The target was a DUF1398 domain-containing protein from Alphaproteobacteria, possibly a single domain of a longer chain.

Target sequence: MNEDFRLTAQNCMQAAHSGALSFPEIVGTLMQAGFEGYTVDFRCGEVTYYHSSGAIARFADALGEGKVAENFGVEEIRAAIAEAQALLPGYTYAGFCQKVRSAGCAAYHVSIVGRRAVYFGKTGECHVEYFPQQG

Starting minibinder, 79 residues: DDDDDDDDGDGDKKNKKKFVKMLRALIRFFNDLARIVPELIEEARENGEDEEFIEALARLYKALLKIALALMAIKKKNQ

Predicted structure:
């Protein structure tokens, strides 16, 4: 049974929702637990975590679920990402989700293996946000 | 000079199975405890607790997750 990694993923999702961990801390935790990445789908309201063993942990994401705009606005998406990474005062996960959905983001995939996040629109357009390089 | 890995009686495998079961229980315990802390942080913010207390809860949360990760790594080595 893959209960251990499911519990880790659940805590990371809760940490993202509450702001208890920064994005780098979430990625670091998932990486140490053996995750390859995760996908947030705003239209079906789910988050799916992919473990290197092939096991999958999937959770409902009611805070993320919502209407997605038709047009894909890269600059608005980049601004929302910057707020989330900095955990600015007033930041919430629900607010981040609303901003990227309003900018046309239907889903995003965080690849720990690829050290990047890919944001997808209903148009097939995407934006790649690379993890910061470490010196 | 130690042949414990060749002492392949049921005792050594039982000891490893027991150890792994203990690790699994501890991993569950620390993850379950960690799950409470973000809600406690939100309650503390709503109650107007000072930032030192909220930061202490955040540190507790991170420590609980790190302990669970360390136990998972040890369990993986023993499986």
């Amino acid at each position: 049974m893959n209960e251990d990694f499911r519990l880790t993923a659940q805590n990371c999702m809760q940490a993202a929702h509450s702001g208890a961990l920064s994005f780098p801390e979430i990625v670091g935790t998932l990486m140490q637990a053996g995750f390859e990445g995760y996908t947030v789908d705003f239209r079906c309201g789910e988050v799916t975590y992919y473990h290197s063993s092939g096991a999958i942990a999937r959770f409902a994401d009611a805070l993320g679920e919502g209407k997605v705009a038709e047009n894909f606005g890269v600059e608005e998406i980049r601004a929302a990402i910057a707020e989330a990474q900095a955990l600015l005062p007033g930041y919430t996960y629900a607010g981040f989700c609303q901003k990227v959905r309003s900018a046309g983001c239907a889903a995003y995939h965080v690849s720990i293996v690829g050290r990047r996040a890919v944001y997808f629109g209903k148009t097939g357009e995407c934006h790649v946000e690379y993890f910061p390089q470490q010196g | 000079d130690d042949d414990d890995d060749d002492d392949d009686g049921d005792g050594d495998k039982k000891n490893k199975k027991k150890f792994v079961k203990m690790l699994r229980a501890l991993i569950r315990f620390f993850n379950d405890l960690a799950r409470i802390v973000p809600e406690l942080i939100e309650e503390a913010r709503e109650n107007g607790e000072d930032e030192e207390f909220i930061e202490a809860l955040a540190r507790l949360y991170k420590a609980l997750l790190k302990i669970a990760l360390a136990l998972m790594a040890i369990k993986k080595k023993n499986q």

The site was a mostly helical surface, running from target Asp4 and Leu7 past Asn11 and Gln14 to a loop holding Ala20 and Leu21, then along a helix from Glu25 to Ala33. The binder faced it with two helices, and every edit was made in the binder. Nothing here was measured: all structures and outcomes came from computational prediction.

## Mutant 1: positions 32 and 62

With p.Asp32Val and p.Lys62Ile, computed binding went down sharply from the starting design. Asp32, on helix 1, had only grazed target Leu7, while Lys62, on helix 2, had rested against target Leu21 and formed a salt bridge with Glu25. Isoleucine cannot make that bridge, but the mutant had no reliable pose, and neither edit could be singled out.

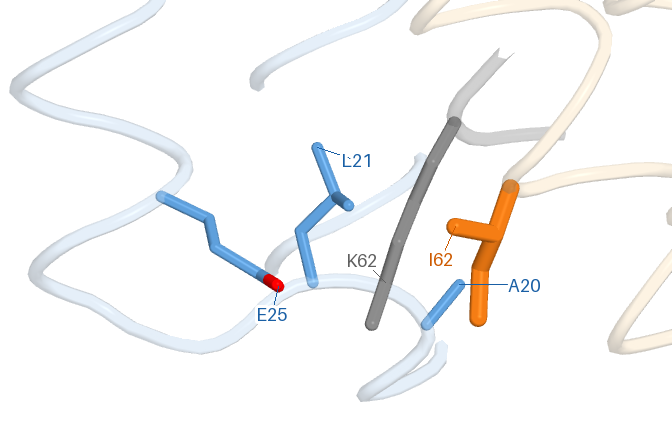
The p.Lys62Ile edit near target Ala20, Leu21 and Glu25, with the old side chain gray, the new one orange and target residues blue. In every panel, a dashed line is a polar contact in that particular model; the text follows the consensus of the predictions, so the two can differ.

## Mutant 2: positions 62 and 72

The pair p.Lys62Ala and p.Met72Ala was expected to hurt badly. Both shortened helix 2 side chains, removing the charge that paired with target Glu25 and most of the methionine that lay against target Asp4. Either loss may have mattered, and the model could not place the binder with confidence.

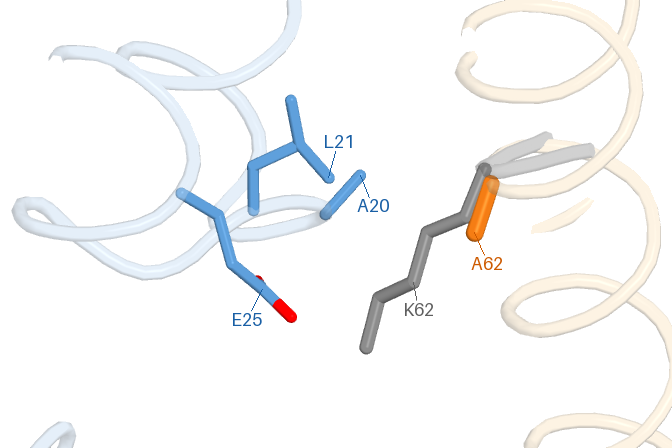
The p.Lys62Ala edit, laid onto the earlier design's pose, with target Ala20, Leu21 and Glu25.

## Mutant 3: positions 61 and 75

For p.Tyr61Trp with p.Lys75Phe, the predicted effect was strongly negative. On helix 2, Tyr61 had nestled among target Ala15, Ala20 and Leu21 and hydrogen-bonded to the Asn11 backbone, while Lys75 had formed a salt bridge with target Asp4. Tryptophan may have been too bulky, and phenylalanine has no charge to offer, but no dependable pose emerged to test either idea.

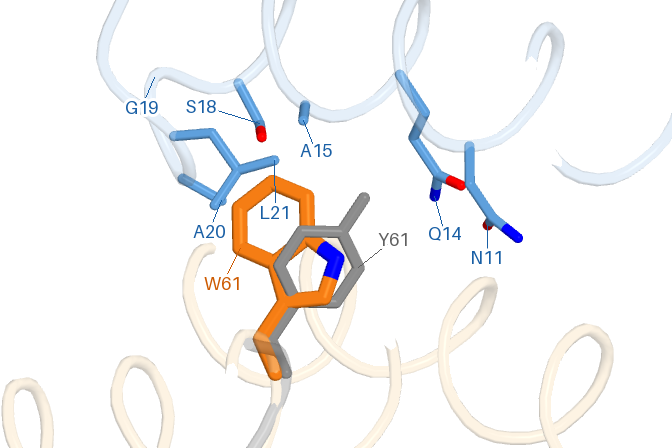
The p.Tyr61Trp edit, laid onto the earlier design's pose, with target Asn11, Ala15, Ala20 and Leu21.

## Mutant 4: positions 62 and 69

A mutant carrying p.Lys62Arg and p.Leu69Ile was predicted to bind more weakly. Arg62 kept the positive charge, yet lost target Glu25 and Leu21 and merely brushed Ala20. Further along helix 2, Ile69 held target Thr29 and Gln32 but not Ala33. Both swaps were chemically conservative, which suggested that side-chain shape mattered at one or both positions.

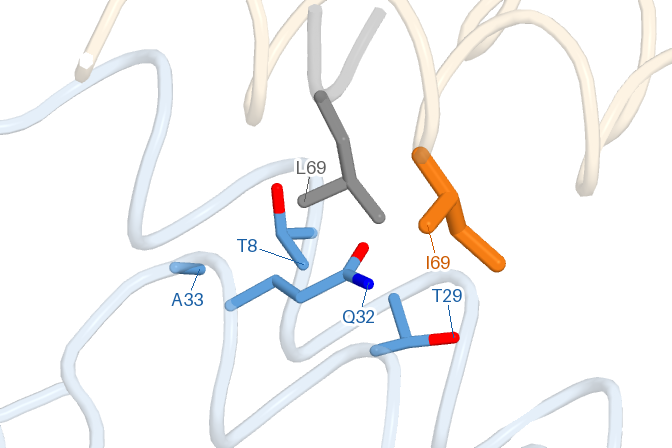
The p.Leu69Ile edit with target Thr29, Gln32 and Ala33.

## Mutant 5: position 32

On its own, p.Asp32Lys sent computed binding down. The edit reversed the charge of a residue at the fringe of target Leu7, and the resulting placement was uncertain. So faint an original contact did not explain the drop.

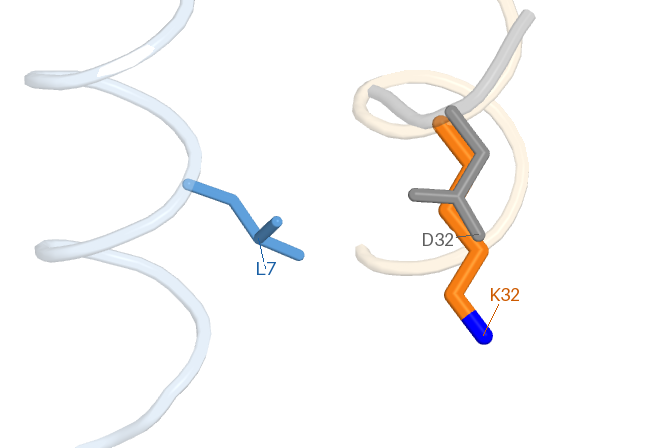
The p.Asp32Lys edit beside target Leu7.

## Mutant 6: position 65

The edit p.Leu65Ala had a large negative predicted effect. Leu65, on helix 2, had sat against target Asn11 and Leu21, and without it the model found no convincing arrangement. A methyl group probably left too much of that space empty, giving up the hydrophobic contact between the leucines.

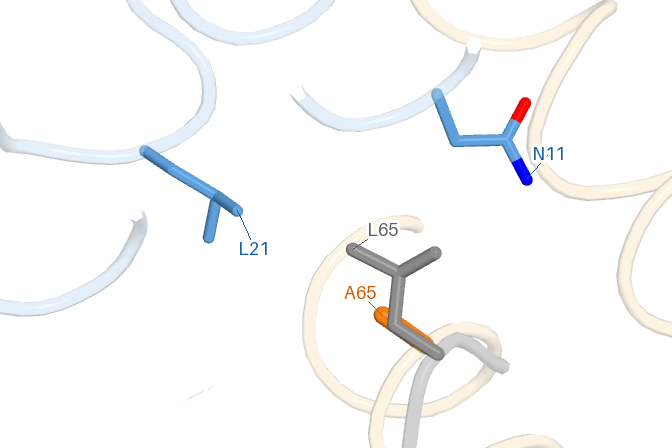
The p.Leu65Ala edit with target Asn11 and Leu21.

## Mutant 7: position 38

Introducing p.Pro38Tyr was expected to hurt. Pro38, on helix 1, had lightly touched target Ser18 and Ala20. The tyrosine mutant gave no trustworthy pose, perhaps because a large ring did not fit so close to the target's surface.

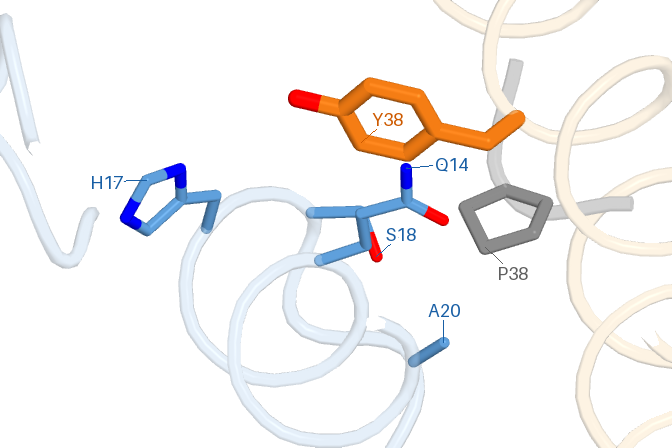
The p.Pro38Tyr edit with target Gln14, His17, Ser18 and Ala20.

## Mutant 8: position 65

With p.Leu65Met, the binder was predicted to bind more weakly. Met65 still met target Asn11 but no longer reached Leu21. Taken with the alanine result, this suggested that the position needed leucine's branched bulk, which a slender, flexible hydrophobic chain did not replace.

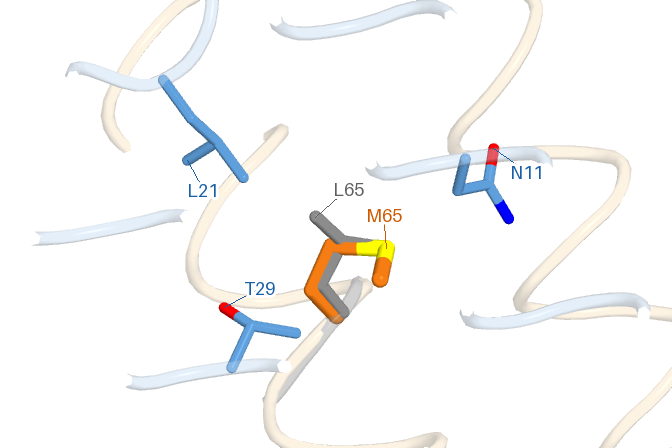
The p.Leu65Met edit with target Asn11, Leu21 and Thr29.

## Mutant 9: positions 35 and 62

Computed binding went down with p.Arg35Thr and p.Lys62Arg. Arg35, on helix 1, had hydrogen-bonded to target Gln10 and lain along Gln10 and Gln14, a span that threonine is probably too short to cover. The lysine paired with target Glu25 was also replaced, and the pose was too uncertain to apportion the loss. The starting design remained the best design so far.

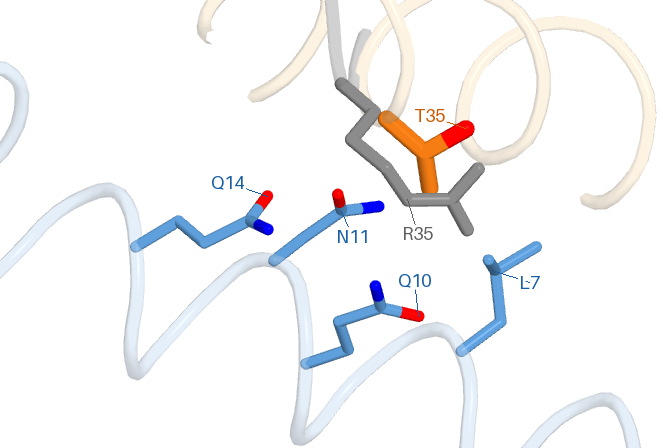
The p.Arg35Thr edit with target Gln10, Asn11 and Gln14.

## Mutant 10: positions 31 and 42

Together, p.Asn31Phe and p.Glu42Ala drove computed binding up sharply. On helix 1, Asn31 had touched target Leu7 and hydrogen-bonded to Asn11. Phe31 gave up the side-chain hydrogen bond, kept the backbone one and spread across target Leu7 and Thr8. Position 42 had no lasting target contact before or after. Burying a ring against nonpolar atoms was the likelier cause, although it was not tested alone. Both edits were carried forward.

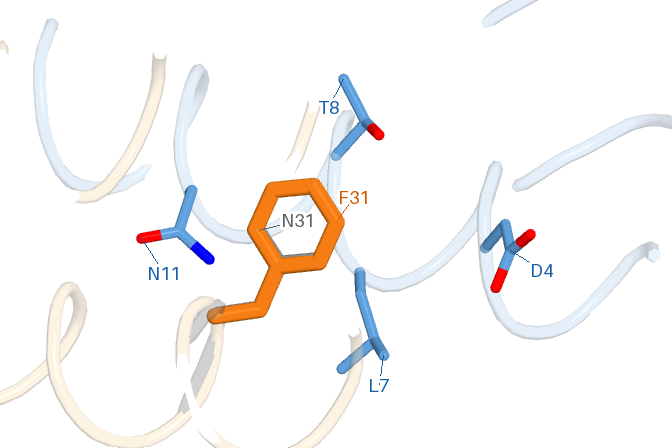
The p.Asn31Phe edit with target Leu7, Thr8 and Asn11.

## Mutant 11: positions 35 and 72

Against the new best design so far, p.Arg35Ser with p.Met72Ala was expected to hurt considerably. Arg35 had leaned on target Gln10 and made a backbone hydrogen bond with Gln14, whereas Ser35 only skimmed Asn11 and Gln14. Ala72 still met target Asp4, and binder Leu69 shifted from target Gln32 to Thr8. The clearer loss was at position 35, but either shortening could have contributed.

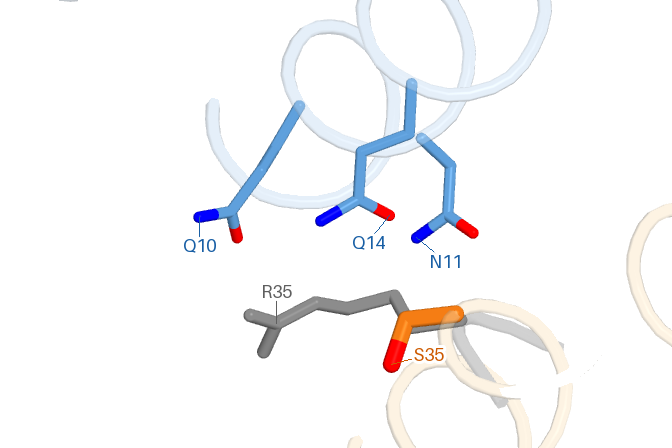
The p.Arg35Ser edit with target Gln10, Asn11 and Gln14.

## Mutant 12: position 69

The single edit p.Leu69Ser was predicted to make binding much weaker. Leu69 had covered target Thr29, Gln32 and Ala33, and the serine mutant could not be placed reliably. That patch offers methyl and methylene groups, which a small polar side chain would probably leave uncovered.

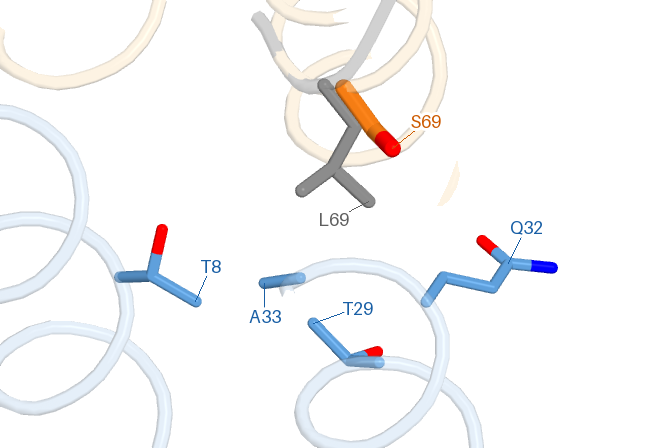
The p.Leu69Ser edit with target Thr29, Gln32 and Ala33.

## Mutant 13: positions 38 and 75

Combining p.Pro38Ser and p.Lys75Tyr brought computed binding down steeply. Where Pro38 had rested on target Gln14 and Ala20, Ser38 hydrogen-bonded to Ser18 and the Gln14 backbone, and binder Arg35 settled against Gln14. At the other end, Tyr75 lost the salt bridge and hardly reached target Asp4, which binder Ile27 also left. The losses around Asp4 may have outweighed the new hydrogen bonds.

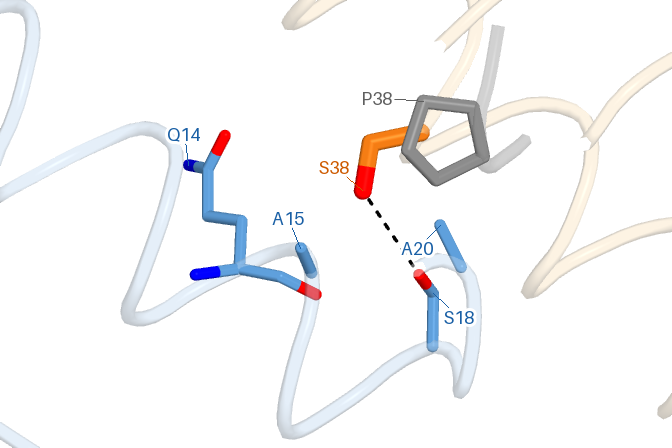
The p.Pro38Ser edit with target Gln14, Ser18 and Ala20.

## Mutant 14: positions 38 and 41

When p.Pro38Ser was paired with p.Ile41Val, the predicted effect was positive. Ser38 stayed against target Gln14 and hydrogen-bonded to Ser18. A turn along helix 1, Val41 met target Ser18 and Ala20, where isoleucine had only grazed Ala20. Binder Ala42 also reached Ser18, though Leu65 left target Asn11. The smaller side chains may have let the helix sit closer. Both edits were kept, and the result cast suspicion on Tyr75 in the previous mutant.

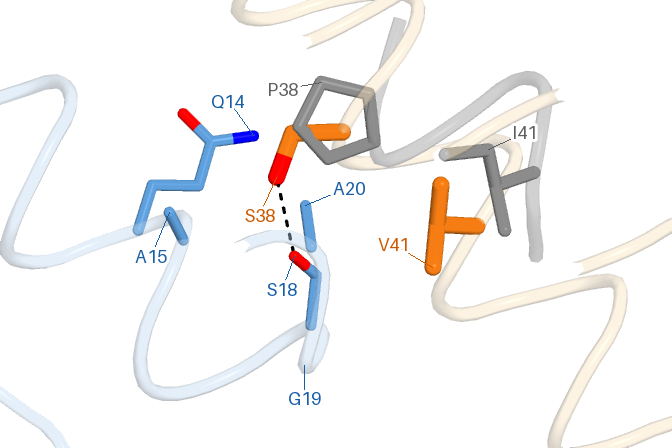
The p.Pro38Ser and p.Ile41Val edits with target Gln14, Ser18 and Ala20.

## Mutant 15: positions 39 and 72

Adding p.Glu39Ala and p.Met72Ala to the best design so far was expected to hurt. Position 39, on helix 1, lost a faint touch on target Gln14, while Ala72 stayed against Asp4. Elsewhere, binder Val41 and Arg45 let go of target Ser18, Leu65 traded Leu21 for Asn11, and Leu69 gained Thr8. The binder seemed to have shifted, though which edit moved it was unclear.

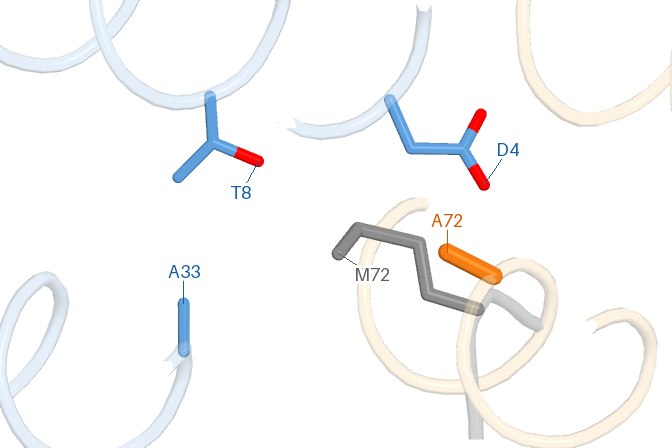
The p.Met72Ala edit with target Asp4, Thr8 and Ala33.

## Mutant 16: position 61

With p.Tyr61Phe, computed binding stayed about level. Removing the hydroxyl ended the hydrogen bonds from this position to target Asn11, but the ring still lay against Asn11, Ala15, Ala20 and Leu21. Binder Arg35 gained a backbone hydrogen bond with Asn11, and Leu65 lost target Leu21. The ring appeared to matter more than its hydroxyl. Tyr61 was retained.

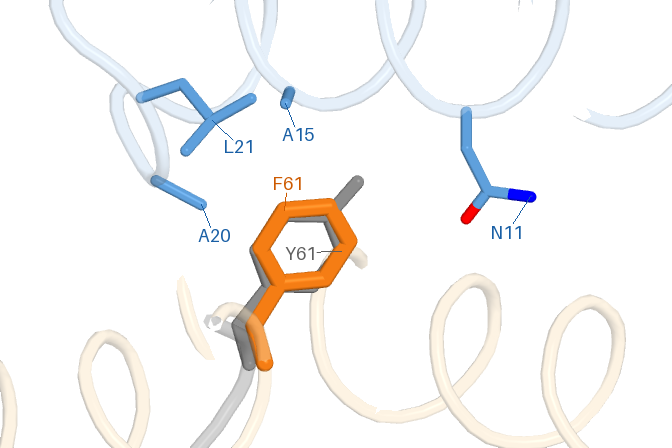
The p.Tyr61Phe edit with target Asn11, Ala15, Ala20 and Leu21.

## Mutant 17: position 58

The p.Ala58Lys mutant was predicted to bind more tightly. On helix 2, Ala58 had skimmed target Ala20, and Lys58 touched both Gly19 and Ala20 only lightly, forming no salt bridge. Binder Arg28 gained contact with target Leu7, while Val41 left Ser18. These small changes did not clearly explain the gain. The mutant became the best design so far.

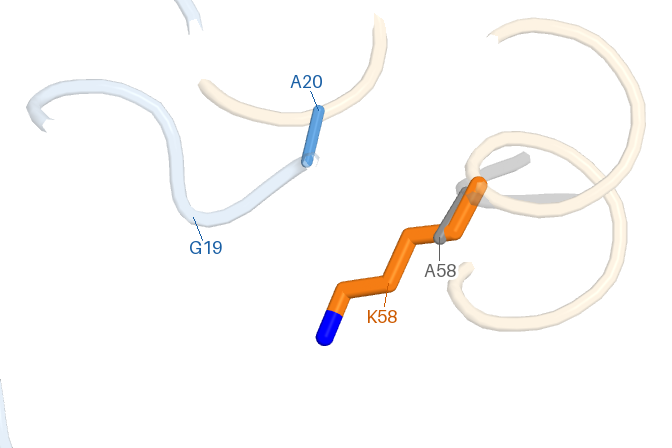
The p.Ala58Lys edit with target Gly19 and Ala20.

## Mutant 18: position 38

Restoring the original residue with p.Ser38Pro had a strongly negative predicted effect. Proline lost the hydrogen bond to target Ser18 and made only glancing contact there and at Gln14. Along helix 1, Arg28, Phe31 and Arg35 lost nonpolar contact with target Leu7, Asn11 and Gln14, respectively, although Leu65 regained Asn11. This isolated serine's value in this design, probably because it offered a hydroxyl and avoided the strain proline puts on a helix. Ser38 stayed.

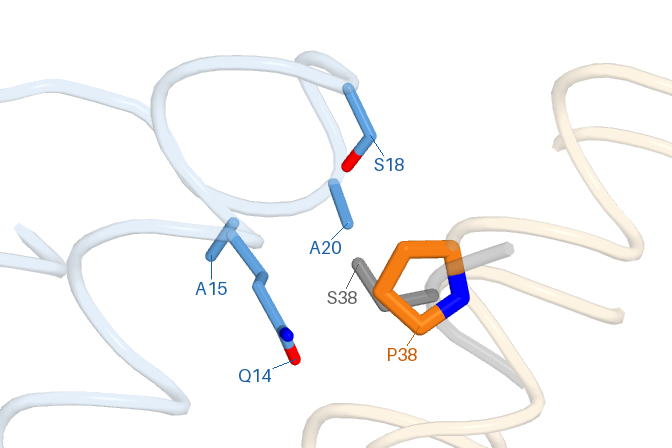
The p.Ser38Pro edit with target Gln14, Ser18 and Ala20.

## Mutant 19: position 69

Computed binding went down with p.Leu69Glu. Leu69 had pressed against target Gln32, whereas Glu69 only brushed Thr29 and Gln32. Binder Ile27 and Arg28 lost target Asp4 and Leu7, and the hydrogen bond from binder Ser38 to target Ser18 disappeared. As with serine, a polar group seemed a poor substitute for leucine on this patch, and the edit was dropped.

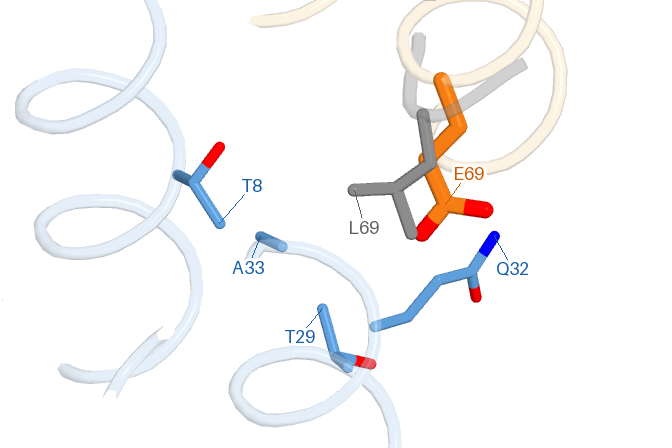
The p.Leu69Glu edit with target Thr29, Gln32 and Ala33.

## The final design

Mutant 17 was the best overall, carrying p.Asn31Phe, p.Pro38Ser, p.Ile41Val, p.Glu42Ala and p.Ala58Lys. It was predicted to bind far more tightly than the starting design, and its interface was modelled with confidence.

Final sequence: DDDDDDDDGDGDKKNKKKFVKMLRALIRFFFDLARIVSELVAEARENGEDEEFIEALKRLYKALLKIALALMAIKKKNQ

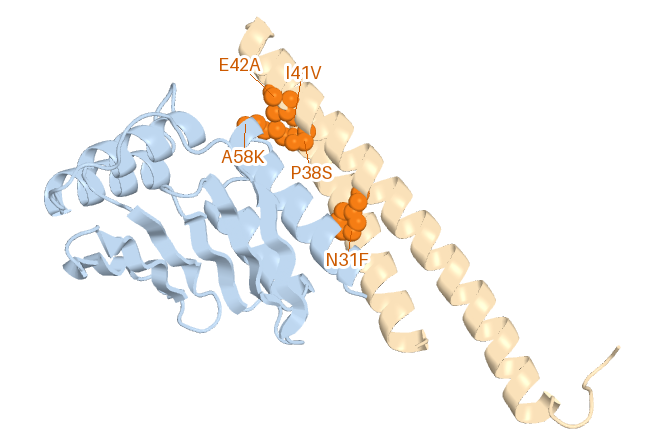
The whole final complex, with the target pale blue, the binder pale orange and side chains that differ from the start as orange spheres.

## What the predictions favored

On binder helix 1, the predictions favored an aromatic ring at position 31 over target Leu7, Thr8 and Asn11, a long arginine at 35 along Gln14, and a small hydrogen-bonding serine at 38 facing Ser18. Compact Val41 and Ala42 sat beside target Ala20 and Ser18, with binder Arg45 reaching the backbones of Ser18 and Tyr91. The evidence for positions 31, 35, 41 and 42 came only from paired edits.

On helix 2, they favored tyrosine or phenylalanine at 61 against target Ala15, Ala20 and Leu21, leucine at 65 against Leu21 and Thr29, and leucine at 69 against Gln32. Lysine was preferred to alanine at 58, for unclear reasons. Salt bridges linked binder Arg28, Lys62 and Lys75 to target Glu3, Glu25 and Asp4, respectively, and binder Ile27 and Met72 also lay against Asp4.

The predictions argued against proline or tyrosine at 38, lysine at 32, alanine or methionine at 65, and serine or glutamate at 69. Every mutant that shortened Arg35 or Met72, replaced Lys62 or Lys75, or put tryptophan at 61 was also predicted to bind more weakly, though each carried a second edit that may have shared the cost.